Q: A methionine lies at the end of a helix in the binding site of this target, a bacterial PIN domain-containing protein. How does an 80-residue minibinder meet that surface?

Target: MNIIIDTHIFLWLLNGPSKIDKNYLQYLENTDNNIYLSSMSMVELIIKSSIGKLKVDFDIEQAANTMGLQVMPFDSKDALQLSKLPLHHKDPFDRMIIAQTISKNYSLISDDSKFKQYTANDLKLL

Starting binder: MKEKERLRELKRFLYEVERVVEEADDGSFSKESIKRMKELKGEAKEYLKKKAKDEDEKIILRLYIRALEKLIREAEKALQ

Predicted structure:
Amino acid sequence: MNIIIDTHIFLWLLNGPSKIDKNYLQYLENTDNNIYLSSMSMVELIIKSSIGKLKVDFDIEQAANTMGLQVMPFDSKDALQLSKLPLHHKDPFDRMIIAQTISKNYSLISDDSKFKQYTANDLKLL
Amino acid sequence: MKEKERLRELKRFLYEVERVVEEADDGSFSKESIKRMKELKGEAKEYLKKKAKDEDEKIILRLYIRALEKLIREAEKALQ
């Protein structure tokens, strides 16, 4: 199974993974699954660090790789999928991650209840 | 005192895994690098079983073991 995690789940993996729902941890710990972090999550973290909302003093891609994740570049097909998404909520990084998940036909792990609104647009939310 | 030693061992071990993952990004695998990855995986499993105390540590170790397993599979396939 191919799975993208959102930025919030990635931060929990780094700072307190026991706070992640046990059902999600079963997916994340399964060697047969491929787990991805979107490059848009990297952009979000870098921007939040540059404006003082978050401290990021580590190599984001290195941290992801060490935990067995791969960074997935956001590409033009993902951008085209973004243009088709309804405006259910305002966070542009969330929308980009959702669009990428749909574009790749992958599954998404997220705790954000607002993402459920996109299951009508073929989002596979776990 | 024992807690400080335990945390120092964990920190050193996580650093060694980071180095191995970083070296694998070059795509250069050898029988020696596979042996090193397998040794680190065995050490992680032993640490998980005998020394890990809290749930965060256990989850991190299981994720690192998974990362090493995937790298070992990739490396063995590349050397076929």
């Amino acid at each position: 199974m191919n799975i993208i995690i959102d930025t919030h789940i990635f931060l929990w993996l780094l700072n307190g993974p026991s706070k992640i729902d046990k059902n999600y941890l079963q997916y994340l710990e399964n060697t047969d699954n491929n787990i991805y972090l979107s490059s848009m999550s990297m952009v979000e973290l870098i921007i939040k660090s540059s404006i003082g909302k978050l401290k990021v003093d580590f190599d984001i891609e290195q941290a992801a790789n060490t935990m067995g994740l791969q960074v997935m570049p956001f590409d033009s097909k993902d951008a085209l999928q973004l243009s088709k998404l309804p405006l259910h909520h305002k966070d542009p990084f969330d929308r980009m991650i959702i669009a990428q998940t749909i574009s790749k036909n992958y599954s998404l792990i997220s705790d954000d209840s607002k993402f459920k609104q996109y299951t009508a647009n073929d989002l596979k939310l776990l | 005192m024992k807690e400080k030693e335990r945390l120092r061992e964990l920190k050193r071990f996580l650093y060694e895994v980071e180095r191995v993952v970083e070296e694998a990004d070059d795509g250069s695998f050898s029988k020696e690098s596979i042996k090193r990855m397998k040794e680190l995986k065995g050490e992680a499993k032993e640490y998980l079983k005998k020394k890990a105390k809290d749930e965060d540590e256990k989850i991190i170790l299981r994720l690192y073991i998974r990362a090493l397993e995937k790298l070992i599979r990739e490396a063995e396939k590349a050397l076929q």

A: The binder's helix 3 runs from target Pro17, past that methionine, Met67, to the loop around Thr31. Its helix 1 faces target Gln62, Asn65 and Thr66. All structures and binding effects here are computed, with none measured experimentally.

Q: What do the binder substitutions R66A and R73W do?

A: They are predicted to impair binding. Arg66 hydrogen-bonds to the target backbone at Leu28, Asn30, Asn33 and Gly68, which alanine cannot do. Trp73 gives up a salt bridge with target Asp32. Either loss could matter.

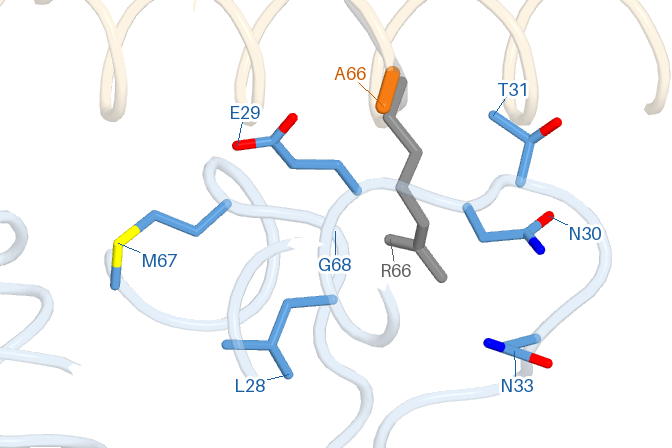
R66A near target Leu28, Asn30, Asn33 and Gly68, with the old side chain gray, the new one orange and target residues blue. Dashes in these pictures mark polar contacts in a single prediction; the text goes by what most predictions agree on, which may be fewer bonds.

Q: And V21D with E69V?

A: Predicted affinity is lower than for the starting design. Asp21 hydrogen-bonds to target Asn65 but loses valine's contact with Thr66, while Val69 cannot keep glutamate's hydrogen bond to target Thr31.

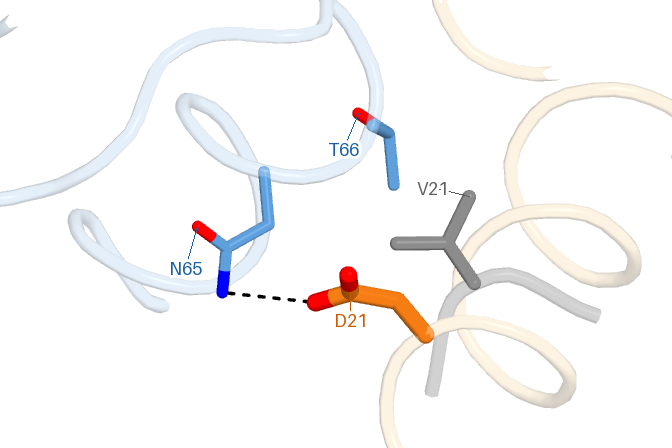
V21D beside target Asn65 and Thr66.

Q: How does E18L, V21I and A67G fare?

A: This mutant is predicted to be strongly deleterious. Binder positions 18, 21 and 67 all start near target Thr66, but the mutant has no reliable modelled placement, so contacts cannot explain the result.

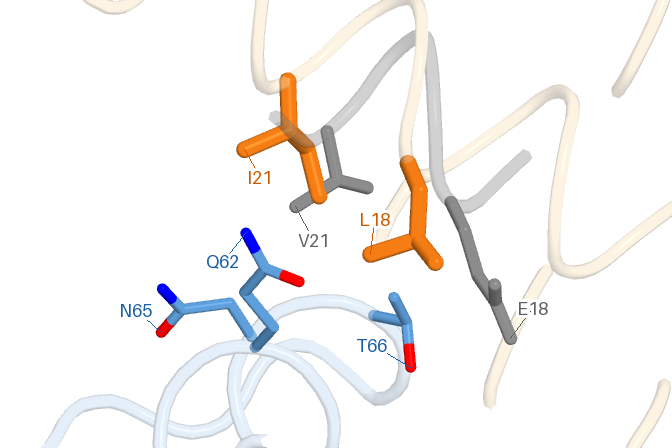
E18L and V21I with target Gln62, Asn65 and Thr66.

Q: What about L63M with A67G?

A: The pair is predicted to improve binding and becomes the running best. Met63 keeps leucine's contacts with target Leu28 and Glu29 and also reaches Leu13 and Met67, plausibly because a longer, flexible chain fits this largely hydrophobic patch. Gly67 only grazes the target, while binder Arg66 gains a hydrogen bond to the backbone of target Met67. Neither substitution can be credited alone.

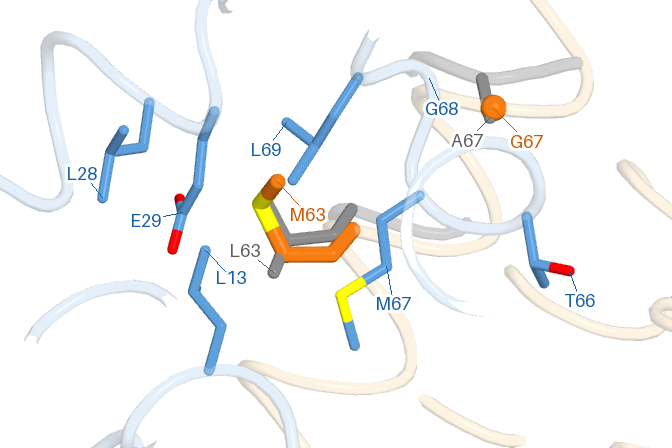
L63M and A67G among target Leu13, Leu28, Glu29 and Met67.

Q: On that background, E18Q and Y64K?

A: They are predicted to be neutral and are not kept. Gln18 still hydrogen-bonds to target Gln62. Lys64 retains tyrosine's contacts with target Thr66 and Met67 and hydrogen-bonds to Thr66, suggesting that a ring is not essential.

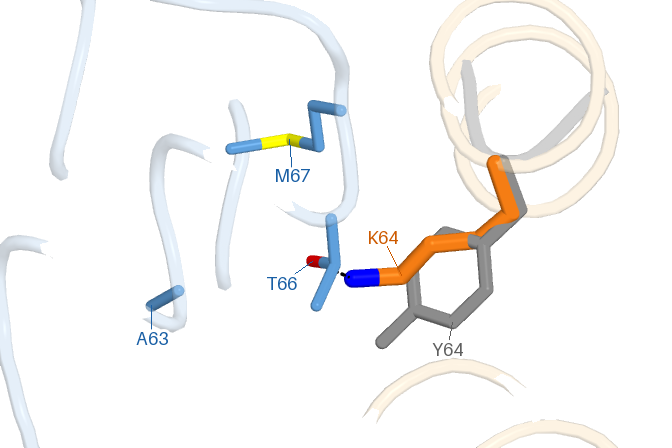
Y64K beside target Thr66 and Met67.

Q: K35A and I60T?

A: Predicted affinity is higher, making this the running best. Binder position 35 is off the interface, and Thr60 has less contact with target Pro17 than isoleucine does. Binder Lys70 regains a hydrogen bond to target Asn34, but the contacts offer no clear explanation.

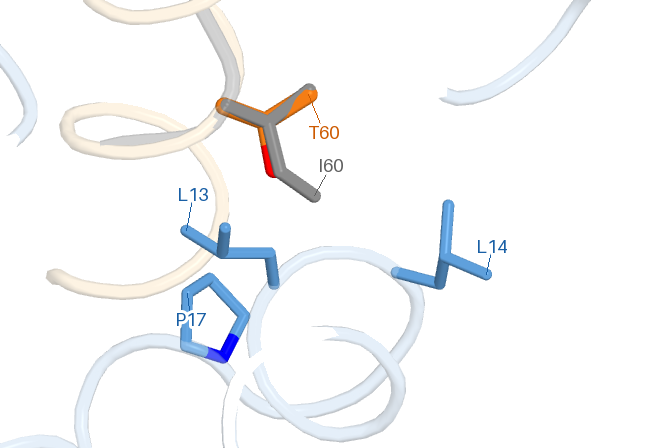
I60T near target Pro17.

Q: What happens with R62E, M63L and E69S?

A: Predicted affinity is much lower. Glu62 forfeits the salt bridge with target Glu29, Leu63 retains only target Met67 from methionine's patch, and Ser69 loses touch with target Thr31. Binder Arg66 also sheds some of its bonds to the target backbone.

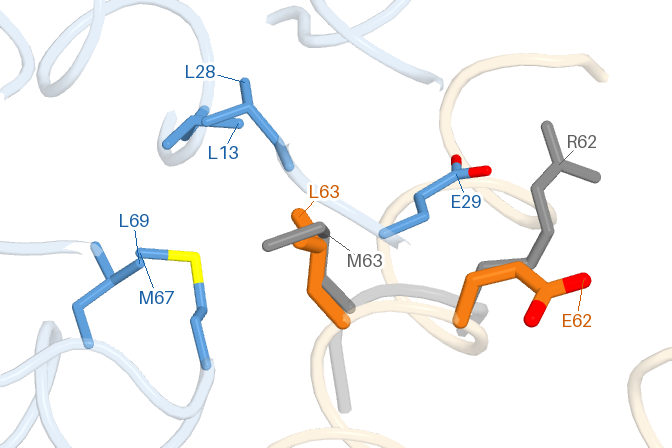
M63L and R62E with target Leu13, Leu28, Glu29 and Met67.

Q: And V21L, E22A and Y64H?

A: Together they are predicted to impair binding severely. Leu21 loses target Asn65, Ala22 loses target Gln62, and His64 loses target Met67. Thinner packing along this target helix may be the cause.

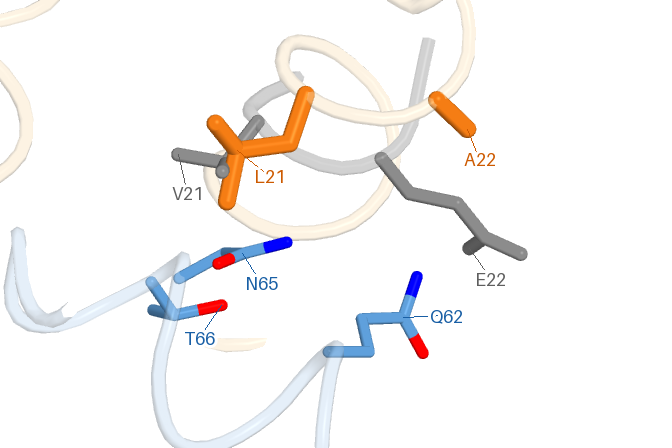
V21L and E22A facing target Gln62, Asn65 and Thr66.

Q: E18D with K70Y?

A: The predicted effect is strongly deleterious. Asp18 keeps the backbone hydrogen bond to target Gln62 and adds a bond to Thr66. Tyr70 rests against target Gln70, abandoning lysine's hydrogen bonds to the Thr31 backbone and Asn34, which seems the likelier cost.

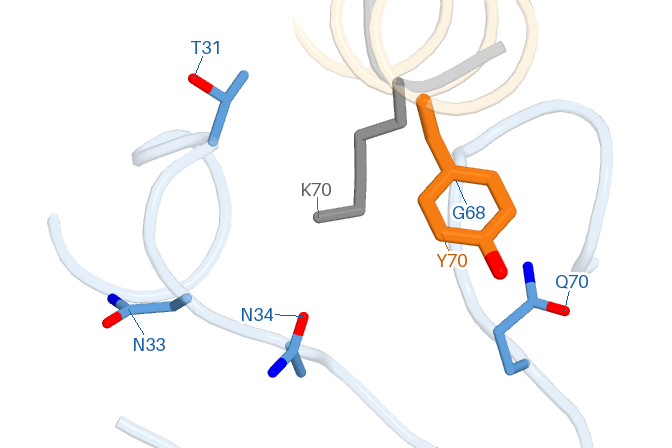
K70Y with target Thr31, Asn34 and Gln70.

Q: How about V17R, D56Y and Y64L?

A: This mutant has far lower predicted affinity. Arg17 gains a hydrogen bond to the backbone of target Asn65, but Tyr56 loses aspartate's bonds to the side chain and backbone of target Ser18. Leu64 only brushes target Thr66 and leaves Met67.

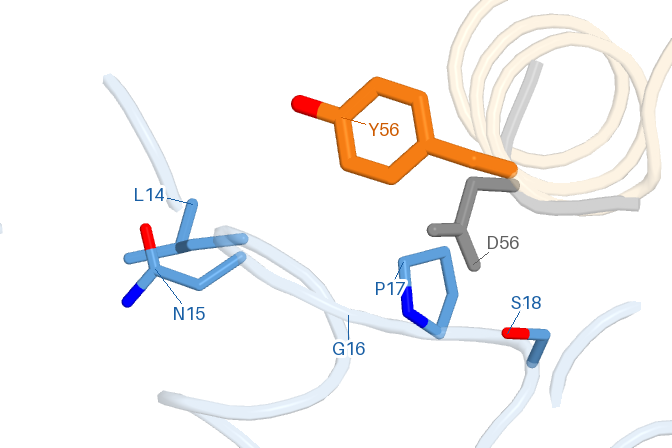
D56Y beside target Gly16, Pro17 and Ser18.

Q: E18D, G67A and K70R?

A: They are predicted to be deleterious. Asp18 again hydrogen-bonds to target Thr66, and Arg70 keeps lysine's bonds while adding the backbone of target Asn33. With Ala67 restored, however, binder Arg66 loses its bond to the backbone of target Met67. Glycine may leave it room, though that is an inference.

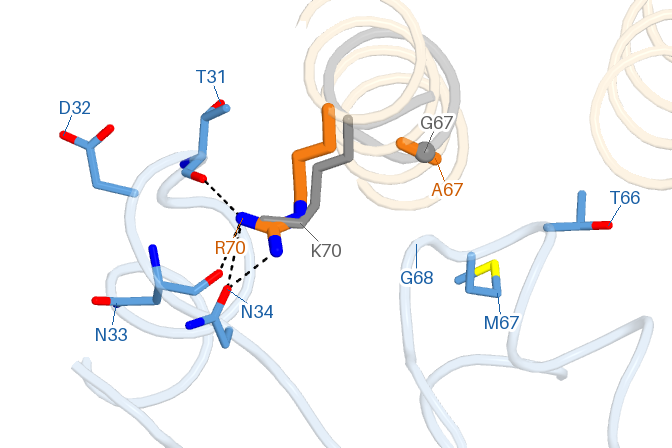
K70R and G67A with target Thr31, Asn33, Asn34 and Met67.

Q: What of E22S, D56E and R62E?

A: A large drop in affinity is predicted. Ser22 still touches target Gln62, and Glu56 preserves the hydrogen bonds to target Ser18. Glu62 replaces a salt bridge with a negative charge beside target Glu29. That repulsion is a plausible cause, and both mutants carrying R62E fare badly, though neither isolates it.

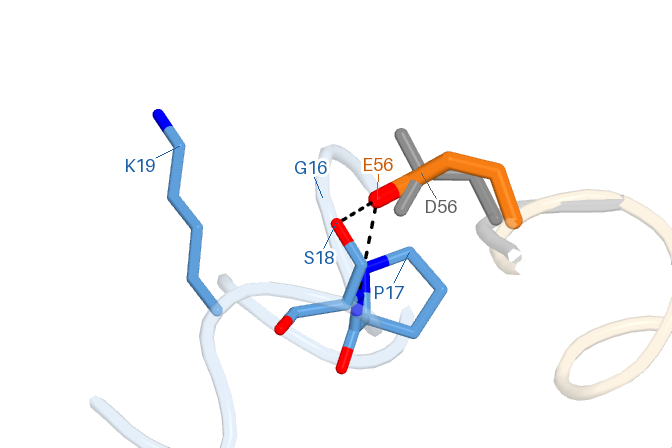
D56E beside target Gly16, Pro17 and Ser18.

Q: G27T and Y47F?

A: Predicted affinity is essentially unchanged, so the running best stands. These binder positions, in a loop and helix 2, make no lasting contact with the target before or after.

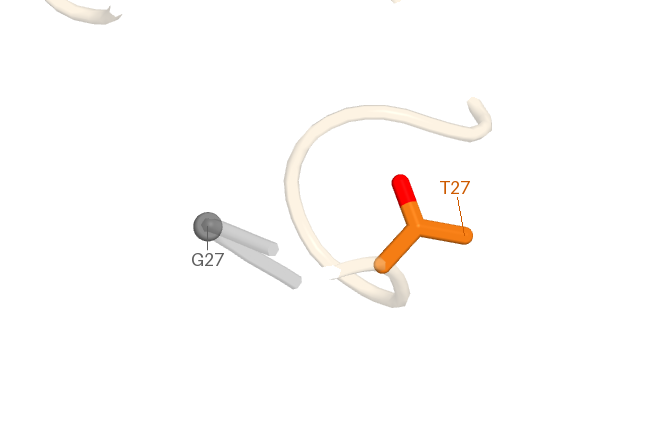
G27T, with the old binder laid onto the new pose and no target residue close enough to draw.

Q: R66F with G67Q?

A: Binding is predicted to be greatly impaired. The modelled placement is too uncertain to read new contacts from. Phenylalanine cannot supply arginine's hydrogen bonds to the target backbone, and glutamine might crowd target Thr66, Met67 and Gly68.

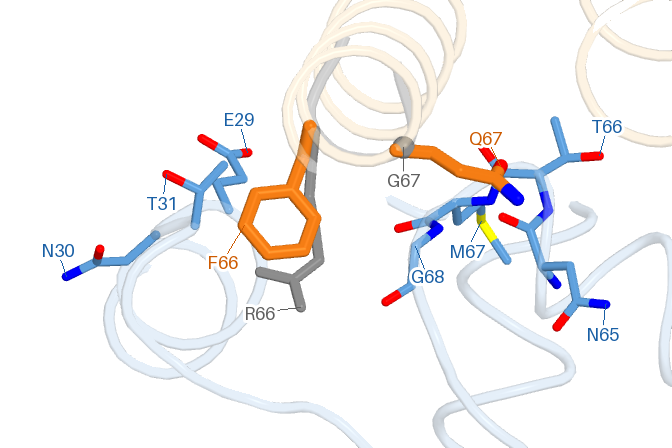
R66F and G67Q laid onto the earlier design's pose, near target Asn30, Thr31, Met67 and Gly68.

Q: F13L, D25F and D26K?

A: These are predicted to be beneficial and join the running best. Phe25 lies against target Asn65, which aspartate hardly reaches, while binder positions 13 and 26 stay off the interface. The ring's broader surface may help, although it is not tested alone. The gain comes despite binder Lys70 losing its bond to target Asn34.

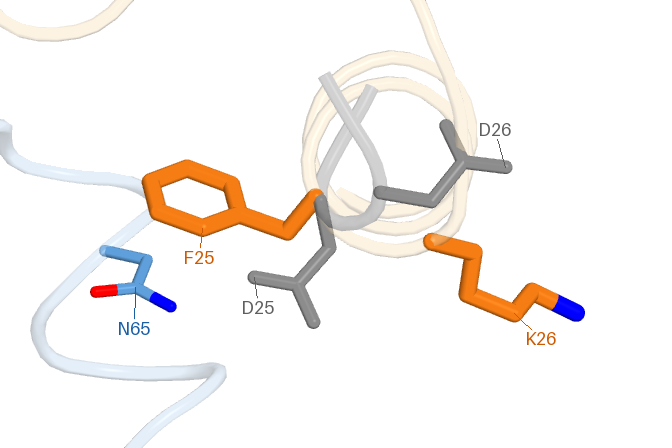
D25F and D26K near target Asn65.

Q: E22A and E43M?

A: The pair is predicted to be neutral and is left out. Ala22 still touches target Gln62 here, and Met43 is away from the interface. This suggests that E22A alone does not explain the earlier large loss alongside V21L and Y64H.

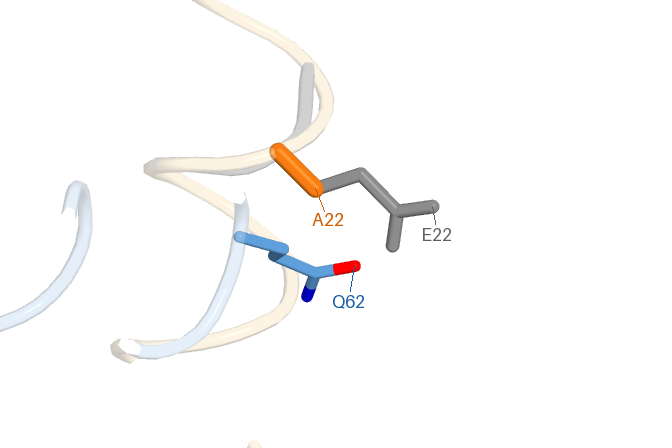
E22A beside target Gln62.

Q: K2S and S28P?

A: Predicted affinity stays about level, and neither is kept. These binder positions, in helix 1 and a loop, have no persistent target contact in either form.

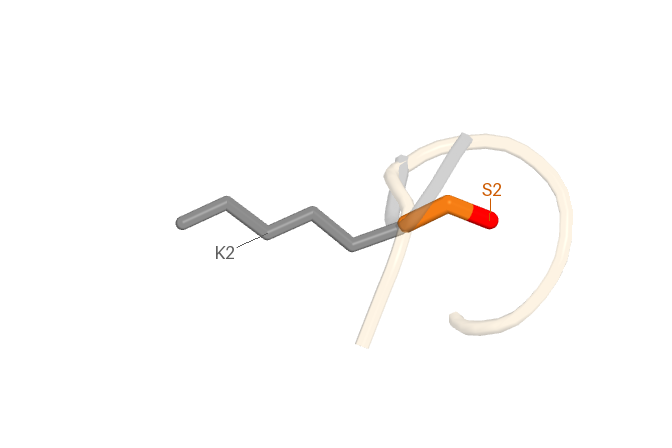
K2S, with no target residue close enough to draw.

Q: Which design is best overall?

A: The one carrying F13L, D25F, D26K, K35A, I60T, L63M and A67G. Its predicted affinity is far higher than the starting design's, and its interface is modelled with confidence.

Final binder: MKEKERLRELKRLLYEVERVVEEAFKGSFSKESIARMKELKGEAKEYLKKKAKDEDEKITLRMYIRGLEKLIREAEKALQ

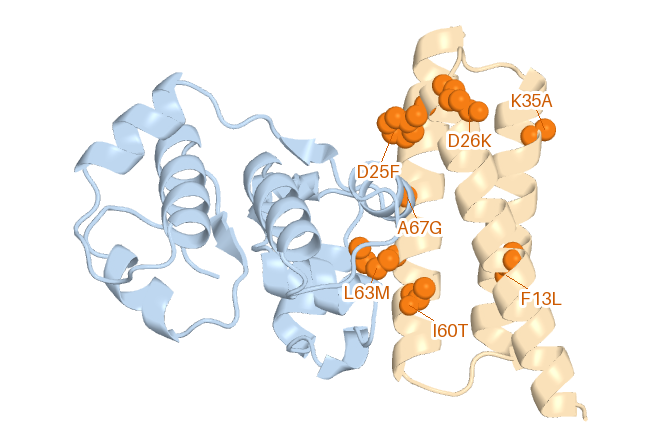
The final complex, with the target pale blue, the binder pale orange and side chains that differ from the start as orange spheres.

Q: What does this target want from a binder?

A: On the binder's helix 3, the predictions favor Arg66 donating hydrogen bonds to the target backbone, with tiny Gly67 beside it, and flexible, hydrophobic Met63 against target Leu13, Leu28 and Met67. Around these, they favor positive Arg62 opposite target Glu29, Asp56 hydrogen-bonding to target Ser18, and Lys70 reaching the backbone of target Thr31. Binder position 64 appears to need a side chain that spans target Thr66 and Met67, as tyrosine and lysine do. On helix 1, compact Val21 and aromatic Phe25 cover target Asn65.

The predictions disfavor a negative charge at binder position 62, removal of Arg66, and tyrosine in place of the hydrogen-bonding side chains at 56 and 70. Every mutant combines substitutions, so each of these preferences is an inference.